User: The target is a Sel1 repeat family protein from Gammaproteobacteria: MKITHTLSALALGSLLTMAMPASADYATGIAAYEAGDYQQALLAFEVDANNGHARAQERLGNMYRTGQGTRPDPVVAIKWLTLAYTNGLRSTLPTLETLRESITEAQLVEGEQMALSWLEDANRIVFADDDTDALYDAQGF

The starting design is a 71-residue minibinder: MTKKEKKKERREKILKLALKLLMEFWKENGDQPTNVKKGKGGLKILIPEDAEDISPEELYKIVEKAIKKAN

A model of the two together, with the target as the first chain:
């Protein structure tokens, strides 16, 4: 059944998220970051960033930009900083502009495409002519 | 091009335009983050069925309405 399949997929995602966010929230991420525990900070910010938290998205993007807790990845940095900016965190704009000057056009396009894919997967941009009970169930149950 | 490939191409163009317009909205409207509370609603941009000919002005109005409805 579509509803059972959707709930099973959400349960698997929720299980992974529940395993990670027992101590993960924005304040926990900040505390880990200030303690220099960048891998823990990255994990905590990733949870809140995937829930649409704009400041967590900014933090995550900056950590990927500078290689804190991860290898530097400017494409992923563009994704998360773009998402933070699209959530109204305009203070990310100077960082975005500086990053755009340091990467290729292909890297910029890829990062922005990843941001678009995230918005689509999170049902932030939806096409009305899609006949999807799964999309309806995800939006309005 | 097949109908499926044309539809995919059209959707990609609309998505890219929506992203651009969303970023332009915030450039002009300052630091007013949308509500990012877990489990609540939030930004949802619904692209209408007849969007193949949607103008940038029409799409911007859709984006603007969606932002205002997001808490």
């Amino acid at each position: 059944m579509k509803i059972t399949h959707t709930l099973s997929a959400l349960a698997l995602g929720s299980l992974l998220t529940m395993a990670m966010p027992a101590s993960a929230d924005y304040a926990t991420g900040i505390a880990a970051y200030e303690a220099g525990d960048y891998q823990q900070a990255l994990l905590a910010f990733e949870v809140d960033a995937n829930n649409g938290h704009a400041r967590a998205q900014e933090r995550l993007g900056n950590m990927y930009r500078t290689g804190q807790g991860t290898r530097p990845d400017p494409v992923v940095a563009i994704k998360w900083l773009t998402l933070a900016y699209t959530n109204g965190l305009r203070s990310t704009l100077p960082t975005l502009e500086t990053l755009r000057e340091s990467i290729t056009e292909a890297q910029l396009v890829e990062g922005e495409q990843m941001a678009l894919s995230w918005l689509e997967d999170a049902n932030r941009i939806v096409f009305a002519d899609d006949d999807t009970d799964a999309l309806y169930d995800a939006q309005g149950f | 091009m097949t109908k499926k490939e044309k539809k995919k191409e059209r959707r990609e163009k609309i998505l890219k335009l929506a992203l651009k317009l969303l970023m332009e909205f915030w450039k002009e409207n300052g630091d007013q983050p949308t509500n990012v509370k877990k489990g609540k609603g939030g930004l949802k941009i619904l692209i209408p069925e007849d969007a193949e000919d949607i103008s940038p002005e029409e799409l911007y109005k859709i984006v603007e309405k969606a932002i205002k409805k997001a808490n």

How does it sit on the target?

Expert: All structures and binding effects here are computed predictions, not experimental measurements.

The binder's first helix lays R11, I14 and L15 against target F127, L15 and L19 against target L116, and L22, M23 and W26 against the target helix carrying Y85 and T86. Binder residues I45 to I47 form a strand that pairs through backbone hydrogen bonds with target R124 to A128. Each mutant is compared with the running best, initially this design.

User: What does R10D do in the binder's first helix?

Expert: It is expected to hurt greatly. R10 has no stable target contact, yet the mutant cannot be placed confidently. Direct contacts don't explain this.

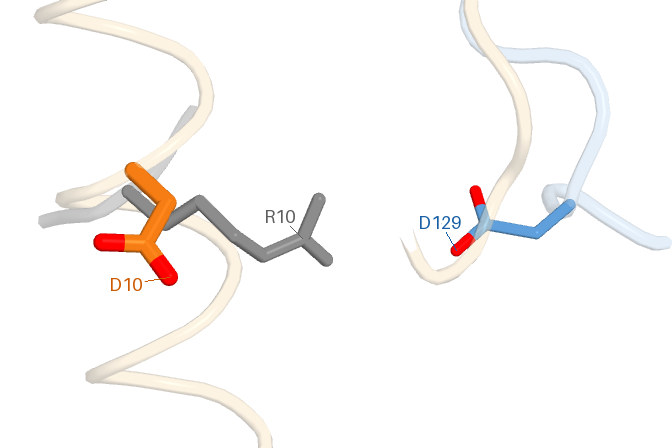
R10D is overlaid on the earlier pose near target D129, with the old side chain gray, the new one orange and target residues blue. Throughout, dashed lines are the polar contacts of just the one model drawn; the text counts only contacts that most of the models share.

User: And L22D, further along that helix?

Expert: Predicted binding is sharply reduced. L22 rests against target T86, and with aspartate no reliable pose emerges. Burying a charge there is probably costly.

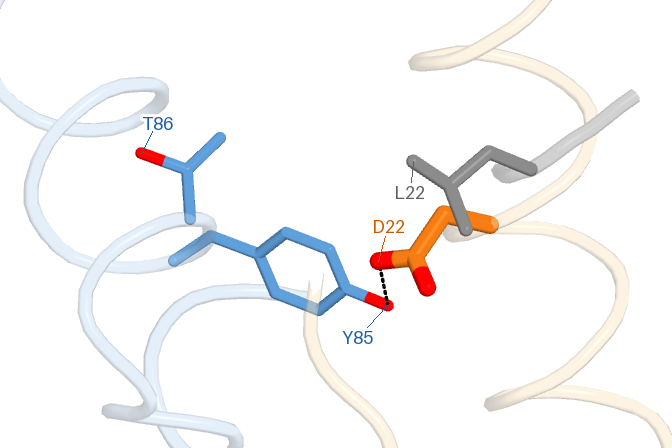
L22D is shown with target Y85 and T86.

User: What about D31I, in a binder loop?

Expert: It ranks far worse. D31 only grazes target R90, too little contact to explain why the mutant's placement becomes uncertain.

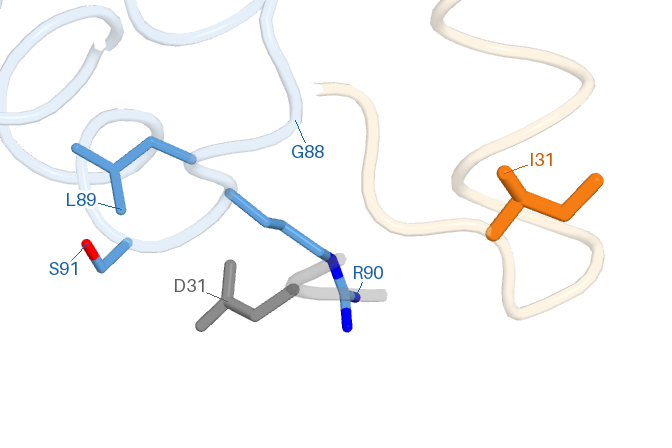
D31I is overlaid on the earlier pose near target G88, L89, R90 and S91.

User: How does L19Y fare in the first helix?

Expert: Predicted affinity is lower. L19 meets target L116, while the tyrosine mutant has no dependable pose. The ring may be too bulky for this hydrophobic contact.

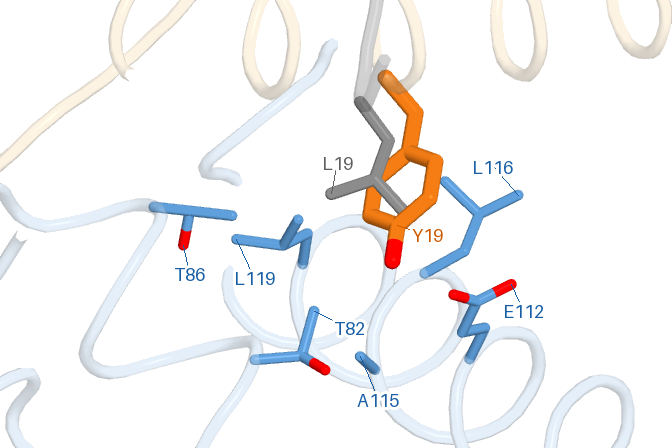
L19Y appears among target residues including T82, E112 and L116.

User: What happens with I45A, in the binder's strand?

Expert: It is predicted to be very harmful. I45 lies against target I125 and makes backbone hydrogen bonds with target R124 and V126. Alanine could keep those bonds, but gives no convincing pose, suggesting that side-chain packing supports the pairing.

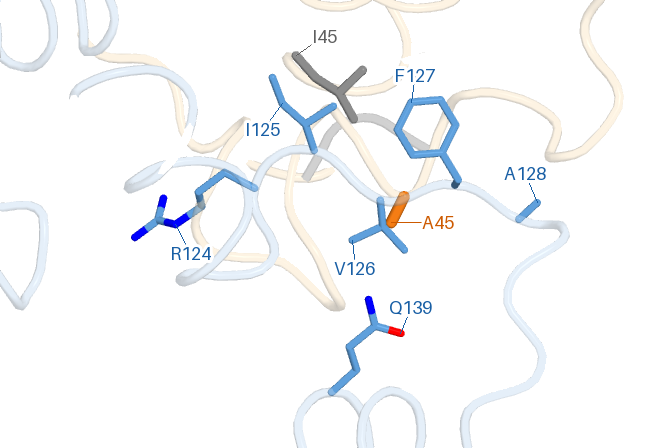
I45A is overlaid on the earlier pose beside target R124, I125 and V126.

User: And R11S, in the first helix?

Expert: Predicted binding drops steeply. R11 both leans on target F127 and forms a salt bridge with target D130. Short, neutral serine can probably do neither, and the pose becomes uncertain.

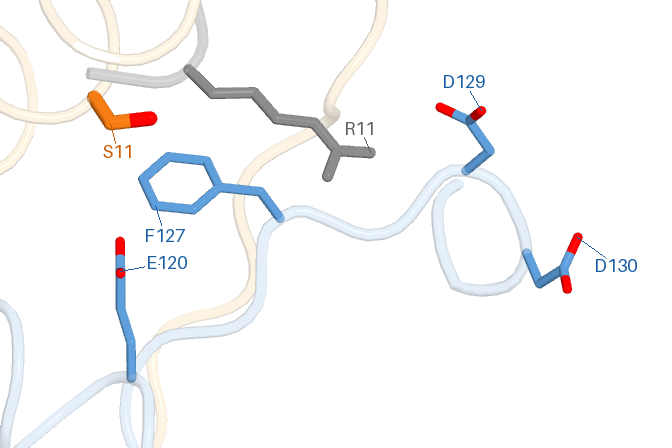
R11S is shown with target E120, F127, D129 and D130.

User: What does I45D do?

Expert: This mutant ranks far worse and has no reliable pose. Aspartate is a poor strand former and probably a poor replacement for isoleucine against hydrophobic target I125.

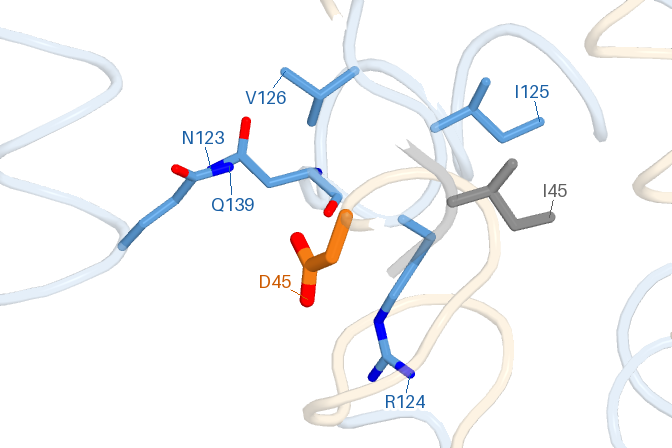
I45D is overlaid on the earlier pose near target N123 to V126.

User: How about K44Y, just before the strand?

Expert: It is expected to hurt. K44 only brushes target N123, R124 and V126, and the mutant cannot be placed with confidence. Such light contacts leave the cause unclear.

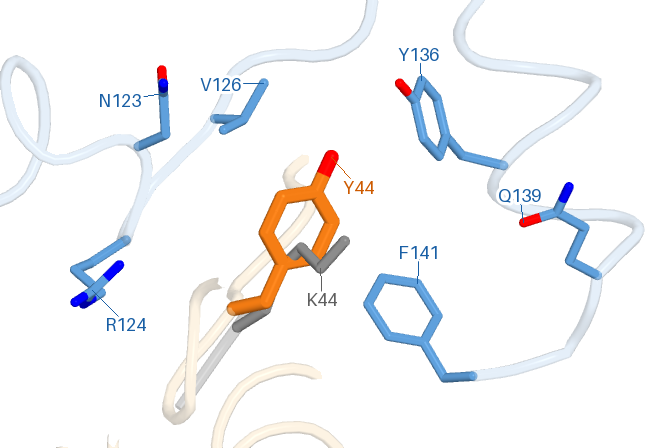
K44Y appears with target residues including N123, R124 and V126.

User: And R11A?

Expert: Predicted affinity is much lower, with no settled pose. Alanine suits helices, so the problem it shares with serine is probably the loss of arginine's contacts with target F127 and D130.

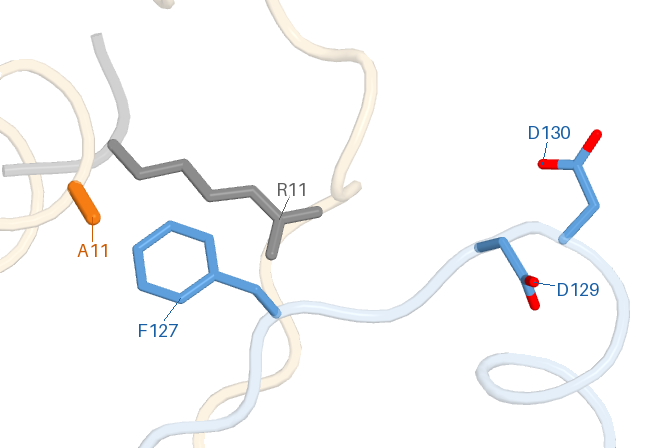
R11A is shown beside target F127, D129 and D130.

User: What about L46V, in the strand?

Expert: Predicted binding is improved, and this mutant becomes the running best. Both side chains touch target V126 and A128, so the contacts don't explain the gain. Valine branches close to the backbone and favors strands, which may steady the pairing.

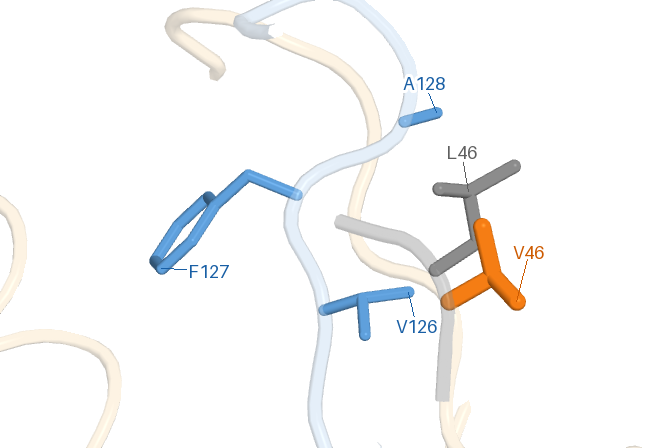
L46V is shown with target V126, F127 and A128.

User: With V46 in place, what does I45K do?

Expert: It is expected to hurt badly, and the strand pairing gives way to an uncertain pose. Together with alanine and aspartate, lysine suggests that target I125 needs a sizeable hydrophobic partner here.

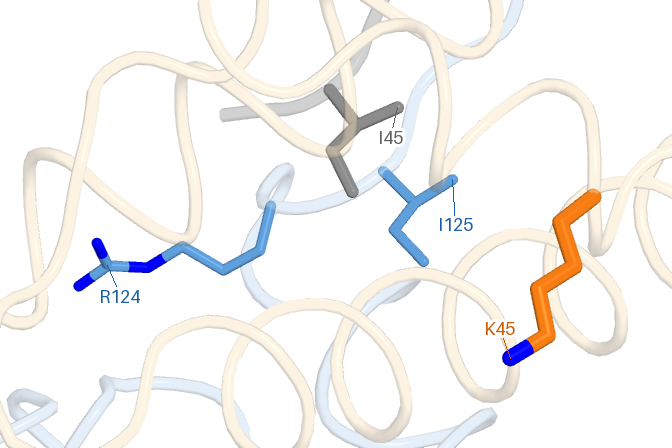
I45K is overlaid on the earlier pose beside target R124 and I125.

User: How does L22Y compare?

Expert: It ranks far worse, with no trustworthy placement. Since both a small charged residue and a large aromatic one do poorly, the contact with target T86 seems to favor leucine's size and nonpolar character.

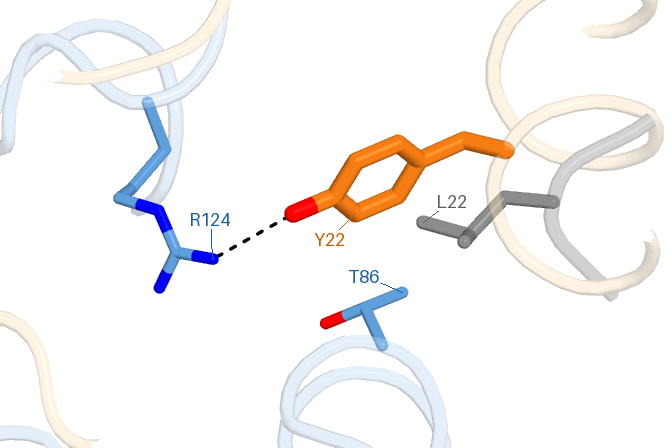
L22Y appears with target T86 and R124.

User: And W26F, in the first helix?

Expert: Predicted binding is reduced. Phenylalanine still lies against target Y85 and T86, and a backbone hydrogen bond to target R90 appears. However, tryptophan's contact with target G88 and hydrogen bond to the T86 backbone are lost, as is binder K44's contact with target V126. The larger ring and its NH donor probably both matter.

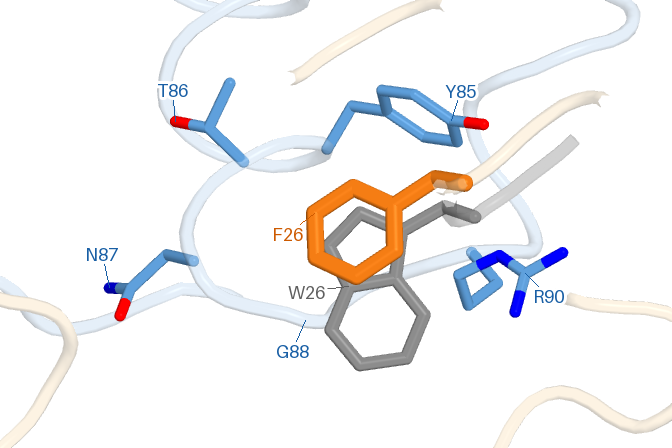
W26F is shown with target Y85 to G88 and R90.

User: What does K37D do in the binder's loop?

Expert: It is predicted to be helpful and joins L46V in the running best. K37 hardly reaches target A54, whereas D37 forms a salt bridge with target R55. That charge pairing seems to outweigh a lost contact between binder I47 and target I125.

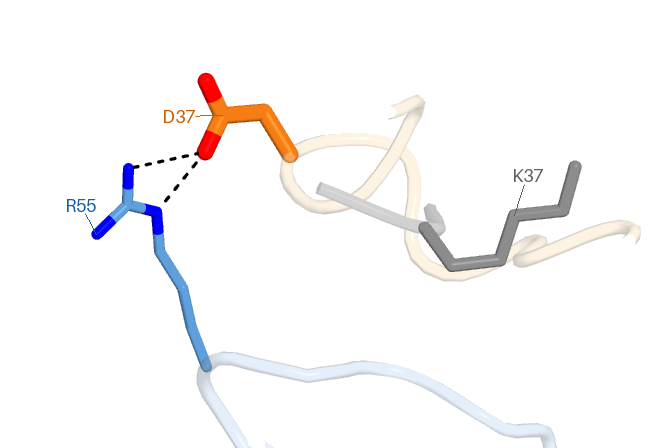
K37D is shown near target R55, with the old binder overlaid on the new pose.

User: What about R11P?

Expert: Predicted affinity is far lower. In the running best, R11 rests on target F127 and bridges to both D129 and D130, while proline gives no reliable pose. It removes the charge, like serine and alanine, and may also distort the helix.

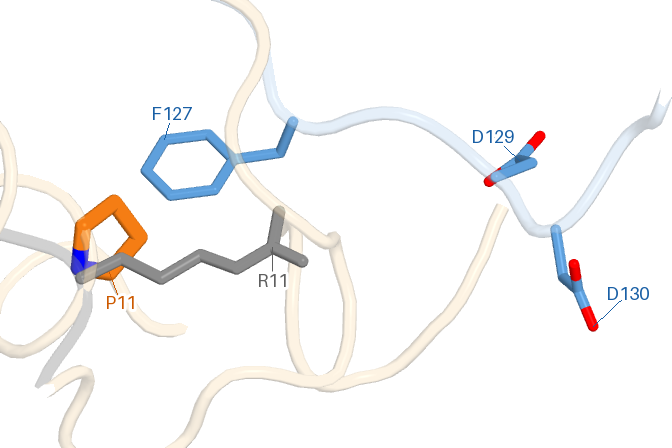
R11P appears beside target F127, D129 and D130.

User: And L15Y, one helical turn along?

Expert: It ranks much worse. Tyrosine keeps leucine's contacts with target L116, E120, I125 and F127. Elsewhere, binder K44 gains a contact with target R124, and binder E49 a backbone hydrogen bond with target A128. But the salt bridges from binder K7 to target D129 and from binder R11 to target D129 and D130 disappear, perhaps because the larger ring shifts the helix.

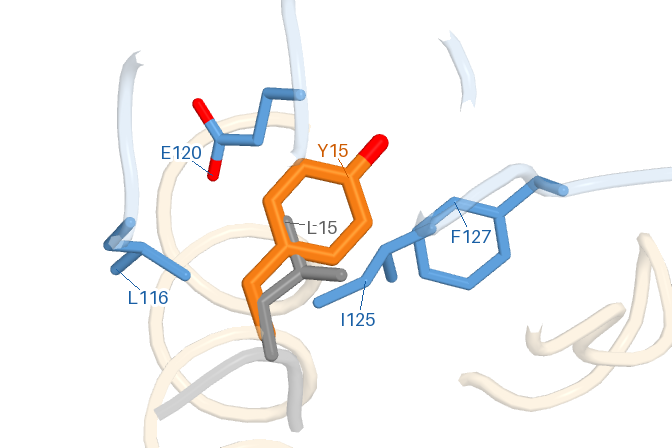
L15Y is shown with target L116, E120, I125 and F127.

User: How does D31I fare alongside V46 and D37?

Expert: It is again predicted to be very harmful, leaving the pose uncertain. D31's faint contact with target R90 offers little explanation, though aspartate may suit the loop's shape or the nearby positive charge.

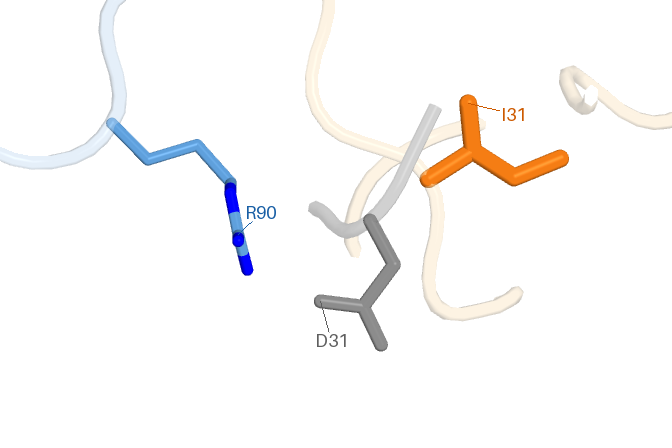
D31I is overlaid on the earlier pose near target R90.

User: And G30P, next to it in the loop?

Expert: It is expected to help and is carried forward. Proline keeps glycine's backbone hydrogen bond to target R90, and binder V36 gains a contact with target G88. Its rigid ring may hold the loop in a suitable shape.

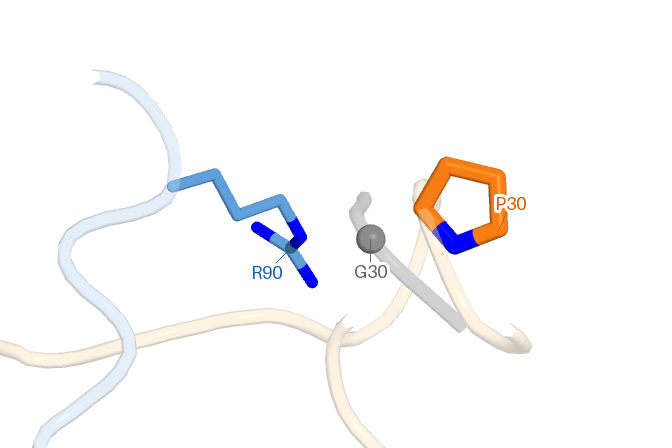
G30P is shown beside target R90.

User: Which design is best overall?

Expert: The one combining G30P, K37D and L46V ranks far better than the start and has a confidently predicted interface: MTKKEKKKERREKILKLALKLLMEFWKENPDQPTNVDKGKGGLKIVIPEDAEDISPEELYKIVEKAIKKAN

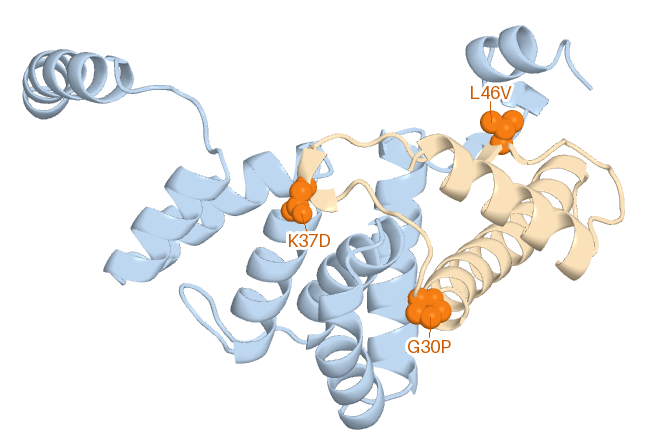
The whole complex shows the target in pale blue and the binder in pale orange, with side chains that differ from the start as orange spheres.

User: What does this target want from a binder?

Expert: Along the binder's helix, the predictions favor arginine at 11, reaching target F127, D129 and D130. They prefer leucine to tyrosine at 15, 19 and 22, and tryptophan to phenylalanine at 26, where it packs around target Y85 and hydrogen bonds to the T86 backbone.

In the binder's strand, they favor branched hydrophobic residues: isoleucine at 45 against target I125, and valine at 46 against target V126 and A128. In its loops, they favor proline at 30 and aspartate at 31 near target R90, aspartate at 37 opposite target R55, and lysine over tyrosine at 44.

They argue against replacing binder R11 with a small neutral residue, making binder positions 10 or 22 acidic, crowding the helix's leucine sites with bulky rings, or putting a small or charged side chain at 45.